# Fitting a minibinder to a bacterial acetyltransferase

The starting design was a 75-residue minibinder that laid three β-strands against [ribosomal protein bS18]-alanine N-acetyltransferase from Terriglobia. Structures and binding changes alike were predicted by computer, not measured in the lab.

Target sequence: MAGIRRGEPSDLAEVAAIQEASPEAARWNVSEYLQYHFWVAVHGNRIVGFLVSRNLAEGERELLNLAVAPEFRRQGVGHELLATLLAEAPGVIYLEVRASNQVARSIYKSKGFQEVGSRQGYYENPLEAAIVMKFHSC

Starting design: DELFERLKLTLAAYQKIPSGEEVLRFRFAFINKNGKEMYVFLDVKDAEYYREKGISPEKVIEEHREEIIKNAREQ

In silico complex, binder last:
Amino acid sequence: MAGIRRGEPSDLAEVAAIQEASPEAARWNVSEYLQYHFWVAVHGNRIVGFLVSRNLAEGERELLNLAVAPEFRRQGVGHELLATLLAEAPGVIYLEVRASNQVARSIYKSKGFQEVGSRQGYYENPLEAAIVMKFHSC
Amino acid sequence: DELFERLKLTLAAYQKIPSGEEVLRFRFAFINKNGKEMYVFLDVKDAEYYREKGISPEKVIEEHREEIIKNAREQ
């Protein structure tokens, strides 16, 4: 069972490695995560996943990135991280996901996100549209 | 033209995107044929220029009218 805690500067090397191993994840500079809401999943002193979000406006947040180490995928780590975000406060959460990432789109739909639009040319390597998804918590 | 008039601006803000670039982001809401709320987005590069010159969001939107309409039709 992974433990969820706030991310710290010493976590960034492992977070970067997880992000690099996640070809469908957004390619943010991980040092920027410290200025946002940044959570890590820990298993046996090891970082096995992370989630980063930011405020957009009052009552609106954006999920910037969510990734899980390859060997821990489909073991509930991503769901636990996302649940932490969803439980944090009521309101609206937006996210973007590669249009080709059907697995992630399905997972987010199962958590109550709806596809509400797209952004062309949003992702690089390869160049790809983002599907924008929205969650509304009452 | 009629499509453009149905769009409601719900966000105009400067935001960093994954490339590290800052854009001036617009989000418009509309109700599609099935009654579902959808969004149209426009990301405008050169965000620092618009910030420093104080160019109004309304002027930026009008300058990009055709792109906004194109994006809306793709929804």

On the binder's third strand, Y39 paired backbone to backbone with target V116, F41 rested on target R119 and V132, and D43 formed a salt bridge with that arginine. On its second, R25 and R27 paired with target E62 and E60, respectively. Binder K16 and P18 leaned on target W28.

## 1. Q75S

Q75S presumably left the binder on par with the starting design in binding. The terminal glutamine had lain against target G117 and hydrogen-bonded to S118. Serine made no lasting contact, suggesting that those interactions were dispensable. The starting design remained the current lead.

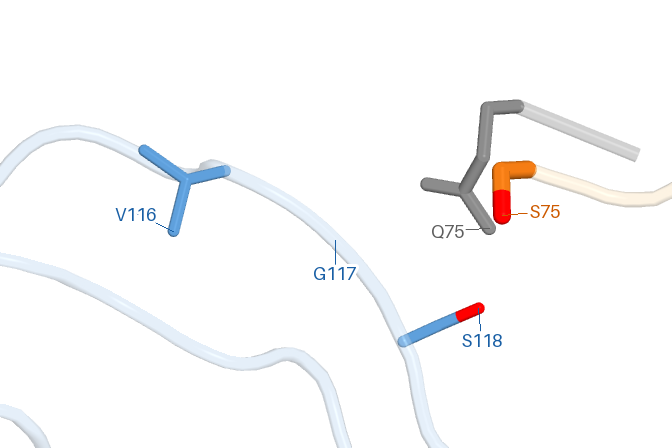
Q75S beside target V116, G117 and S118, with the old side chain gray, the new one orange and target residues blue. Throughout, dashed lines are the polar contacts of just the one model drawn; some don't hold up in repeat predictions, and the text doesn't count them.

## 2. Q75N

Predicted binding after Q75N was level with that of the current lead. The shorter amide hydrogen-bonded to target S118, including its backbone, but gave up the packing on G117. The swap was not kept.

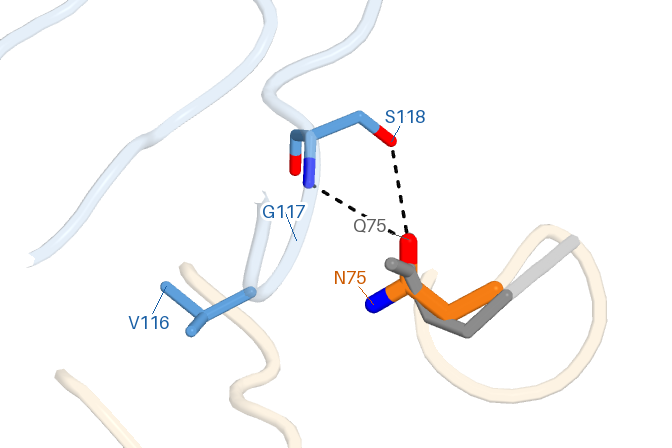
Q75N near target V116, G117 and S118.

## 3. P18K

Carrying P18K, the binder was essentially unchanged in modelled binding. The loop proline had touched target W28, and lysine reached A26 and Y122 as well. The wider footprint brought no evident benefit, and proline stayed.

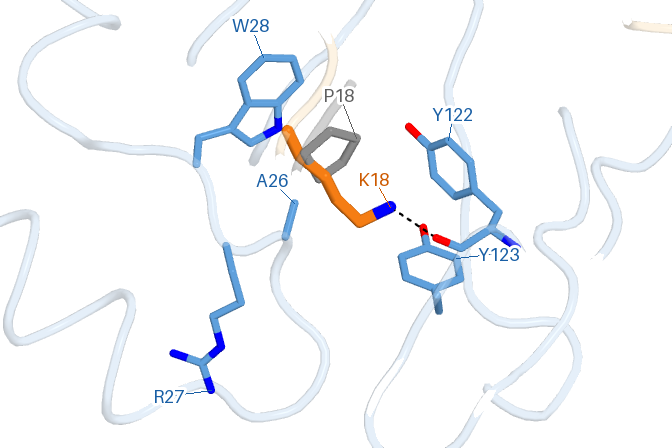
P18K among target A26, W28 and Y122.

## 4. I17L

I17L left the binder comparable to the current lead in expected binding. Both isomers only grazed target W28 from the first strand. Elsewhere, binder E74 gained a hydrogen bond to target Q120, while binder K36 and E37 lost polar contacts. Leucine was not adopted.

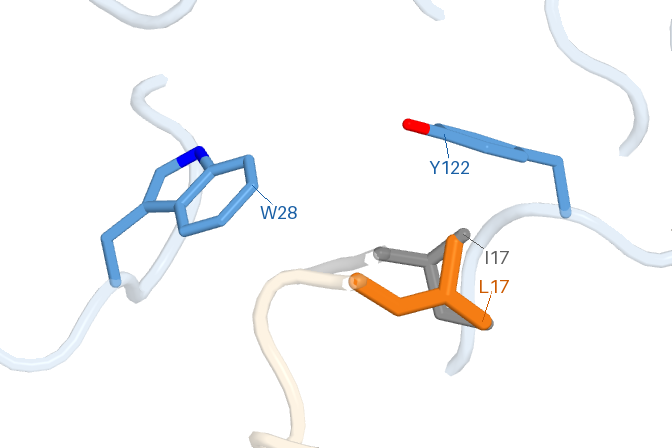
I17L beside target W28 and Y122.

## 5. R27L

Computed binding after R27L was worse than that of the current lead. The binder's arginine had formed a salt bridge with target E60 and both packed against and hydrogen-bonded to Y94. Leucine preserved only the packing, so the missing charged tip probably explained the decline. Arginine was retained.

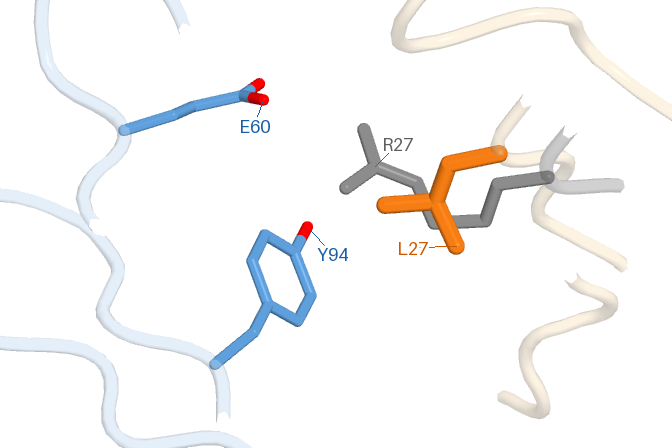
R27L facing target E60 and Y94.

## 6. R27V

Carrying R27V, the binder was severely impaired in predicted binding, and the swap was rejected. The complex could not be modelled reliably, leaving its contacts unknown. Valine suits strands, but it lacks arginine's charge and may have been too short even for the packing on target Y94 that leucine had managed.

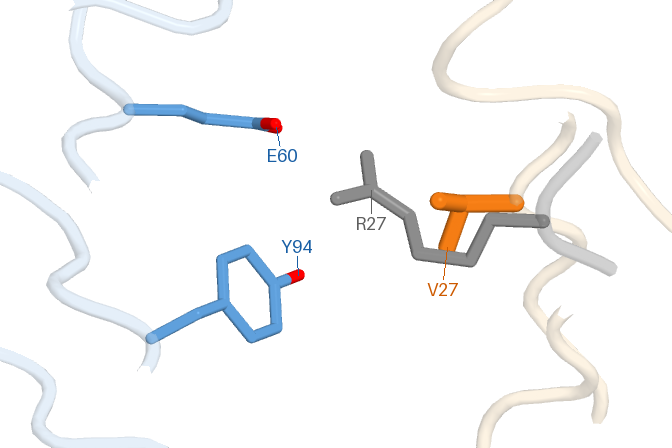
R27V with target E60 and Y94.

## 7. I17M

In binding the target, I17M presumably made the design neither better nor worse. Methionine settled against target W28, which isoleucine had only brushed, and binder P18 gained packing. Losses elsewhere, including the salt bridge from binder K16 to target E32, may have offset this. The current lead stood.

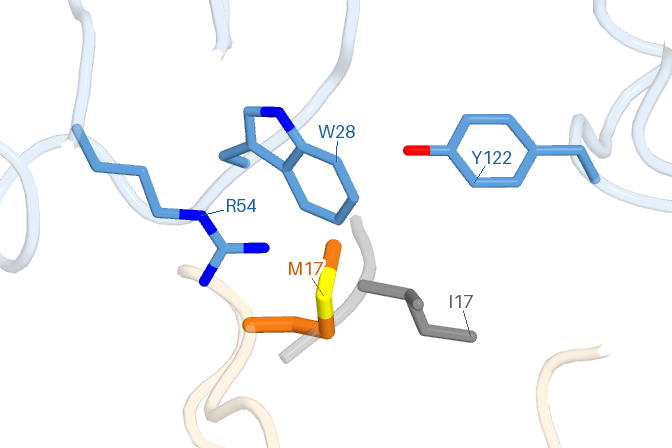
I17M near target W28, R54 and Y122.

## 8. M38A

Modelled binding after M38A fell below that of the current lead. Methionine had rested on target V116 from the third strand, whereas alanine scarcely reached it, and binder R25, K36 and Q75 also lost contacts. Nonpolar bulk probably supported the adjacent strand pairing, and methionine was kept.

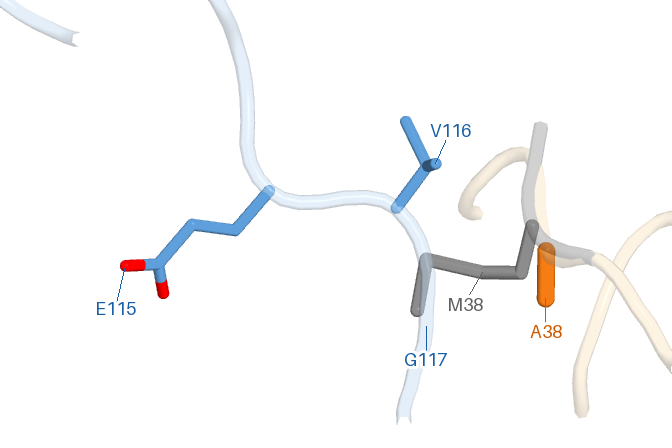
M38A alongside target E115, V116 and G117.

## 9. Y39F

With Y39F, the binder was about unchanged in computed binding. Phenylalanine preserved the packing on target Y94, V116 and K134 and the backbone bond to V116, losing the hydrogen bond to K134. The hydroxyl therefore seemed to contribute little. The swap was not carried forward.

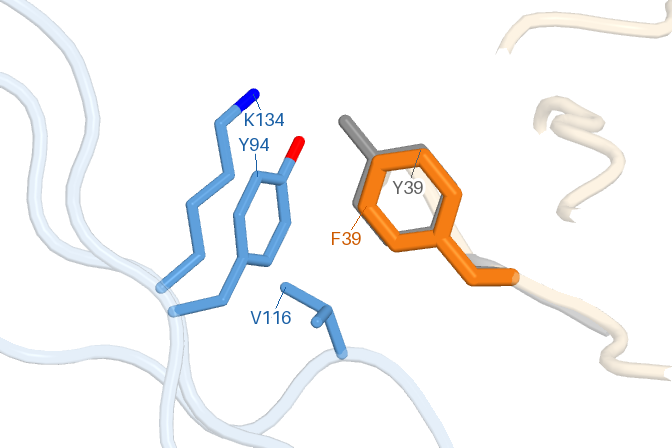
Y39F against target Y94, V116 and K134.

## 10. F41Q

F41Q made the binder far inferior to the current lead in predicted binding and was discarded. The ring had lain across target R119 and V132, but the glutamine variant had no dependable placement. A flexible, polar amide was probably a poor substitute for a flat, nonpolar face.

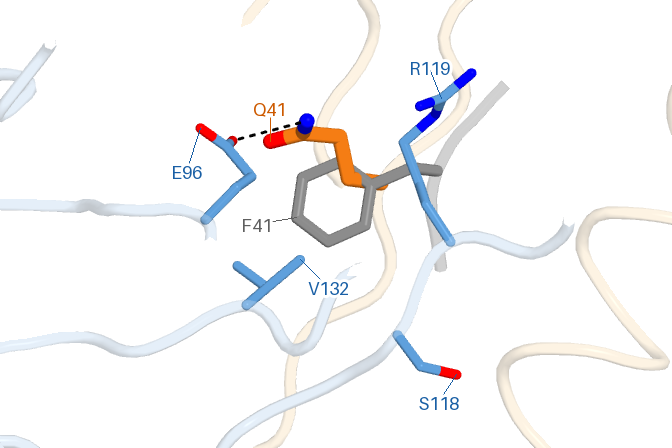
F41Q near target E96, S118, R119 and V132.

## 11. E74D

Expected binding after E74D roughly matched that of the current lead. Either acid, in the binder's third helix, made only glancing contact with target Q120, so shortening the side chain apparently put little at stake. Glutamate stayed.

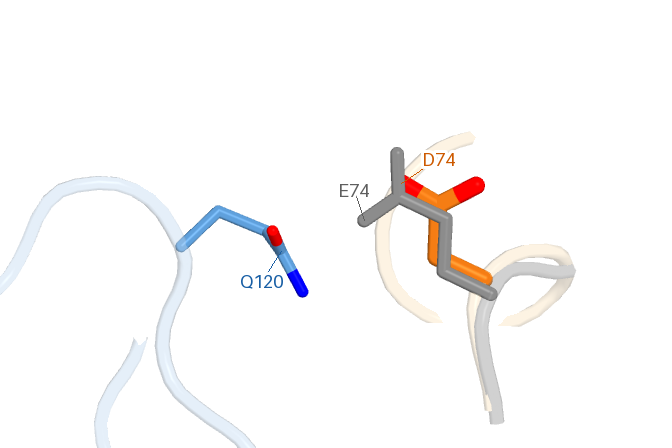
E74D beside target Q120.

## 12. F41S

Carrying F41S, the binder was greatly weakened in modelled binding, and no trustworthy arrangement of the complex emerged. Serine presumably could not cover target R119 and V132 as the ring had. With polar residues of two sizes faring badly, the site appeared to need hydrophobic bulk. Phenylalanine remained.

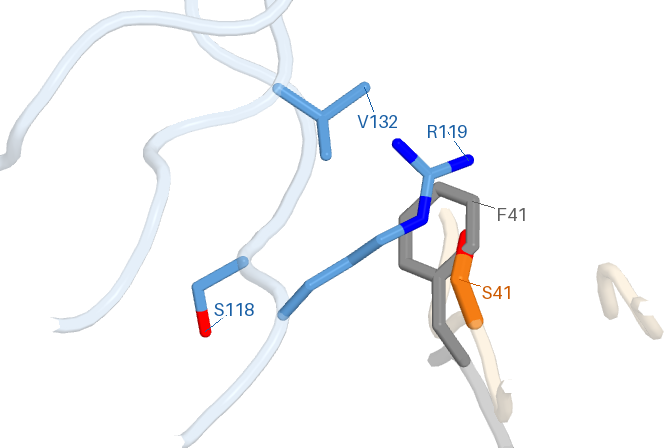
F41S with target S118, R119 and V132.

## 13. Y39E

Y39E presumably made the binder superior to the current lead in binding, and it was carried forward. Glutamate kept the backbone bond to target V116 and the packing on Y94 and V116, while adding a hydrogen bond to Y94 and a salt bridge with K134. Binder E37 lost its own bridge to that lysine, and binder F41 gained packing on target V116 and G117. Since phenylalanine had been neutral here, the gain probably came from well-placed charge.

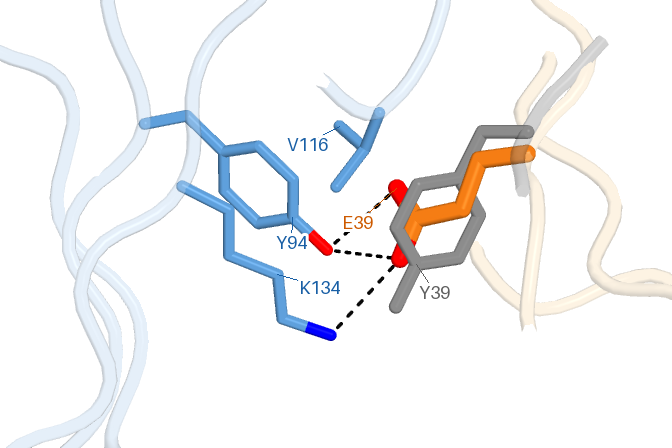
Y39E against target Y94, V116 and K134.

## 14. I17G

Predicted binding after I17G was better than that of the current lead, and the swap joined Y39E. Isoleucine had skimmed target W28 and Y122, and glycine skimmed only W28. Binder R25 gained a salt bridge with target E96, while binder P18 lost touch with target A26. The local contacts did not explain the gain. Glycine may have allowed a backbone adjustment unavailable to isoleucine, leucine or methionine.

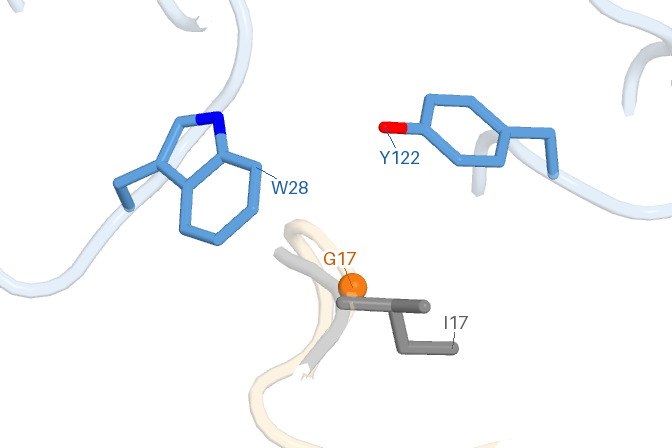
I17G beside target W28 and Y122.

## 15. S19W

With S19W, the binder was heavily impaired in computed binding, and serine was retained. The loop serine had touched target E124; tryptophan spread over Y122 and Y123 too, but binder R25 lost its bridge to target E96. Despite its added contacts, the large ring may have pushed the loop out of a favorable position.

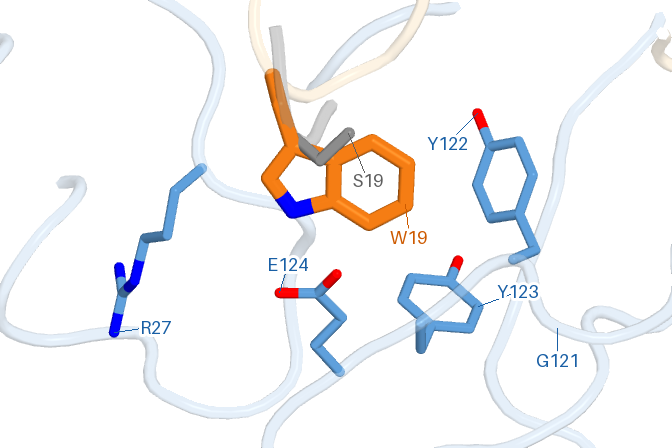
S19W near target Y122, Y123 and E124.

## 16. P18K

P18K, now on top of Y39E/I17G, made the binder far inferior in expected binding and was dropped. Proline had nestled against target W28 and Y122. Lysine kept Y122 but traded the W28 packing for a backbone hydrogen bond, and binder R25 and R27 lost contacts. The same swap had been neutral in step 3, so proline's rigidity perhaps mattered more beside a flexible glycine.

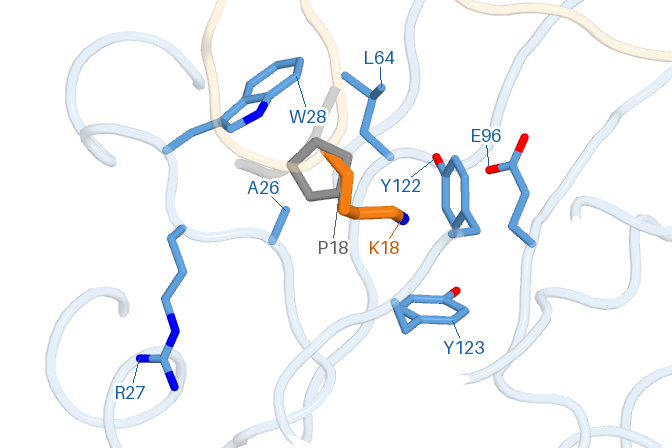
P18K among target W28, E96 and Y122.

## 17. F28Y

Modelled binding after F28Y was much worse than that of the current lead. Neither ring, on the binder's second strand, engaged the target consistently, so direct contacts offered no explanation. Contacts shifted at binder P18, R25, F41 and Q75, hinting that the hydroxyl disturbed the binder's own packing. The swap was set aside.

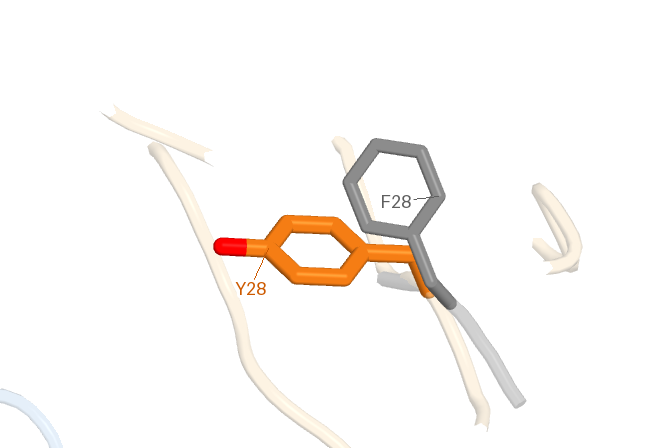
F28Y, with no target residue close enough to be drawn.

## 18. R25Y

Carrying R25Y, the binder was improved in predicted binding, and the swap was kept. Arginine had formed salt bridges with target E62 and E96 but sat close to the positively charged target R54 and R119. Tyrosine preserved the packing on R119, and binder Q15 gained hydrogen bonds to target E62 and R119. Relief of repulsion, together with these bonds, probably outweighed the lost bridges.

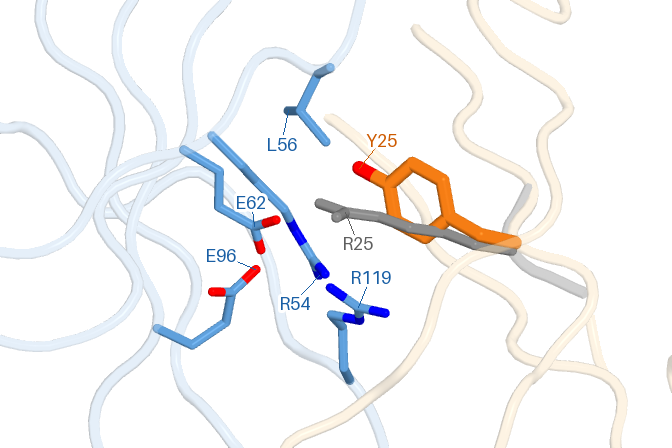
R25Y among target R54, E62, E96 and R119.

## What the target wants from a binder

The best design overall carried I17G/R25Y/Y39E and was predicted to bind far better than the start, with a confidently modelled interface.

Final design: DELFERLKLTLAAYQKGPSGEEVLYFRFAFINKNGKEMEVFLDVKDAEYYREKGISPEKVIEEHREEIIKNAREQ

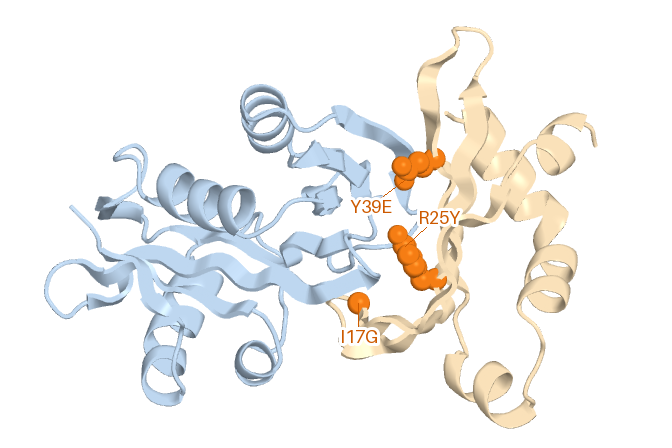
The final complex, with the target pale blue, the binder pale orange and the side chains that differ from the start as orange spheres.

The predictions favored a binder strand paired with target V116, bearing nonpolar bulk at position 38, an acid at 39 for target K134 and Y94, and phenylalanine at 41 over target R119 and V132. On the second strand, they favored arginine at 27 for target E60 and Y94, but neutral tyrosine at 25, where the target presents both charges. Salt bridges from binder K16 and D43 to target E32 and R119 were present at start and finish, though neither position was varied.

Near target W28, the preferred binder residues were glycine at 17, proline at 18 and a small serine at 19. Binder positions 74 and 75 were indifferent to the swaps tried. The predictions argued against aliphatic replacements at 27, alanine at 38, polar residues at 41, tryptophan at 19, lysine at 18 in the glycine-bearing design, and tyrosine at 28, even though that position made no steady contact with the target.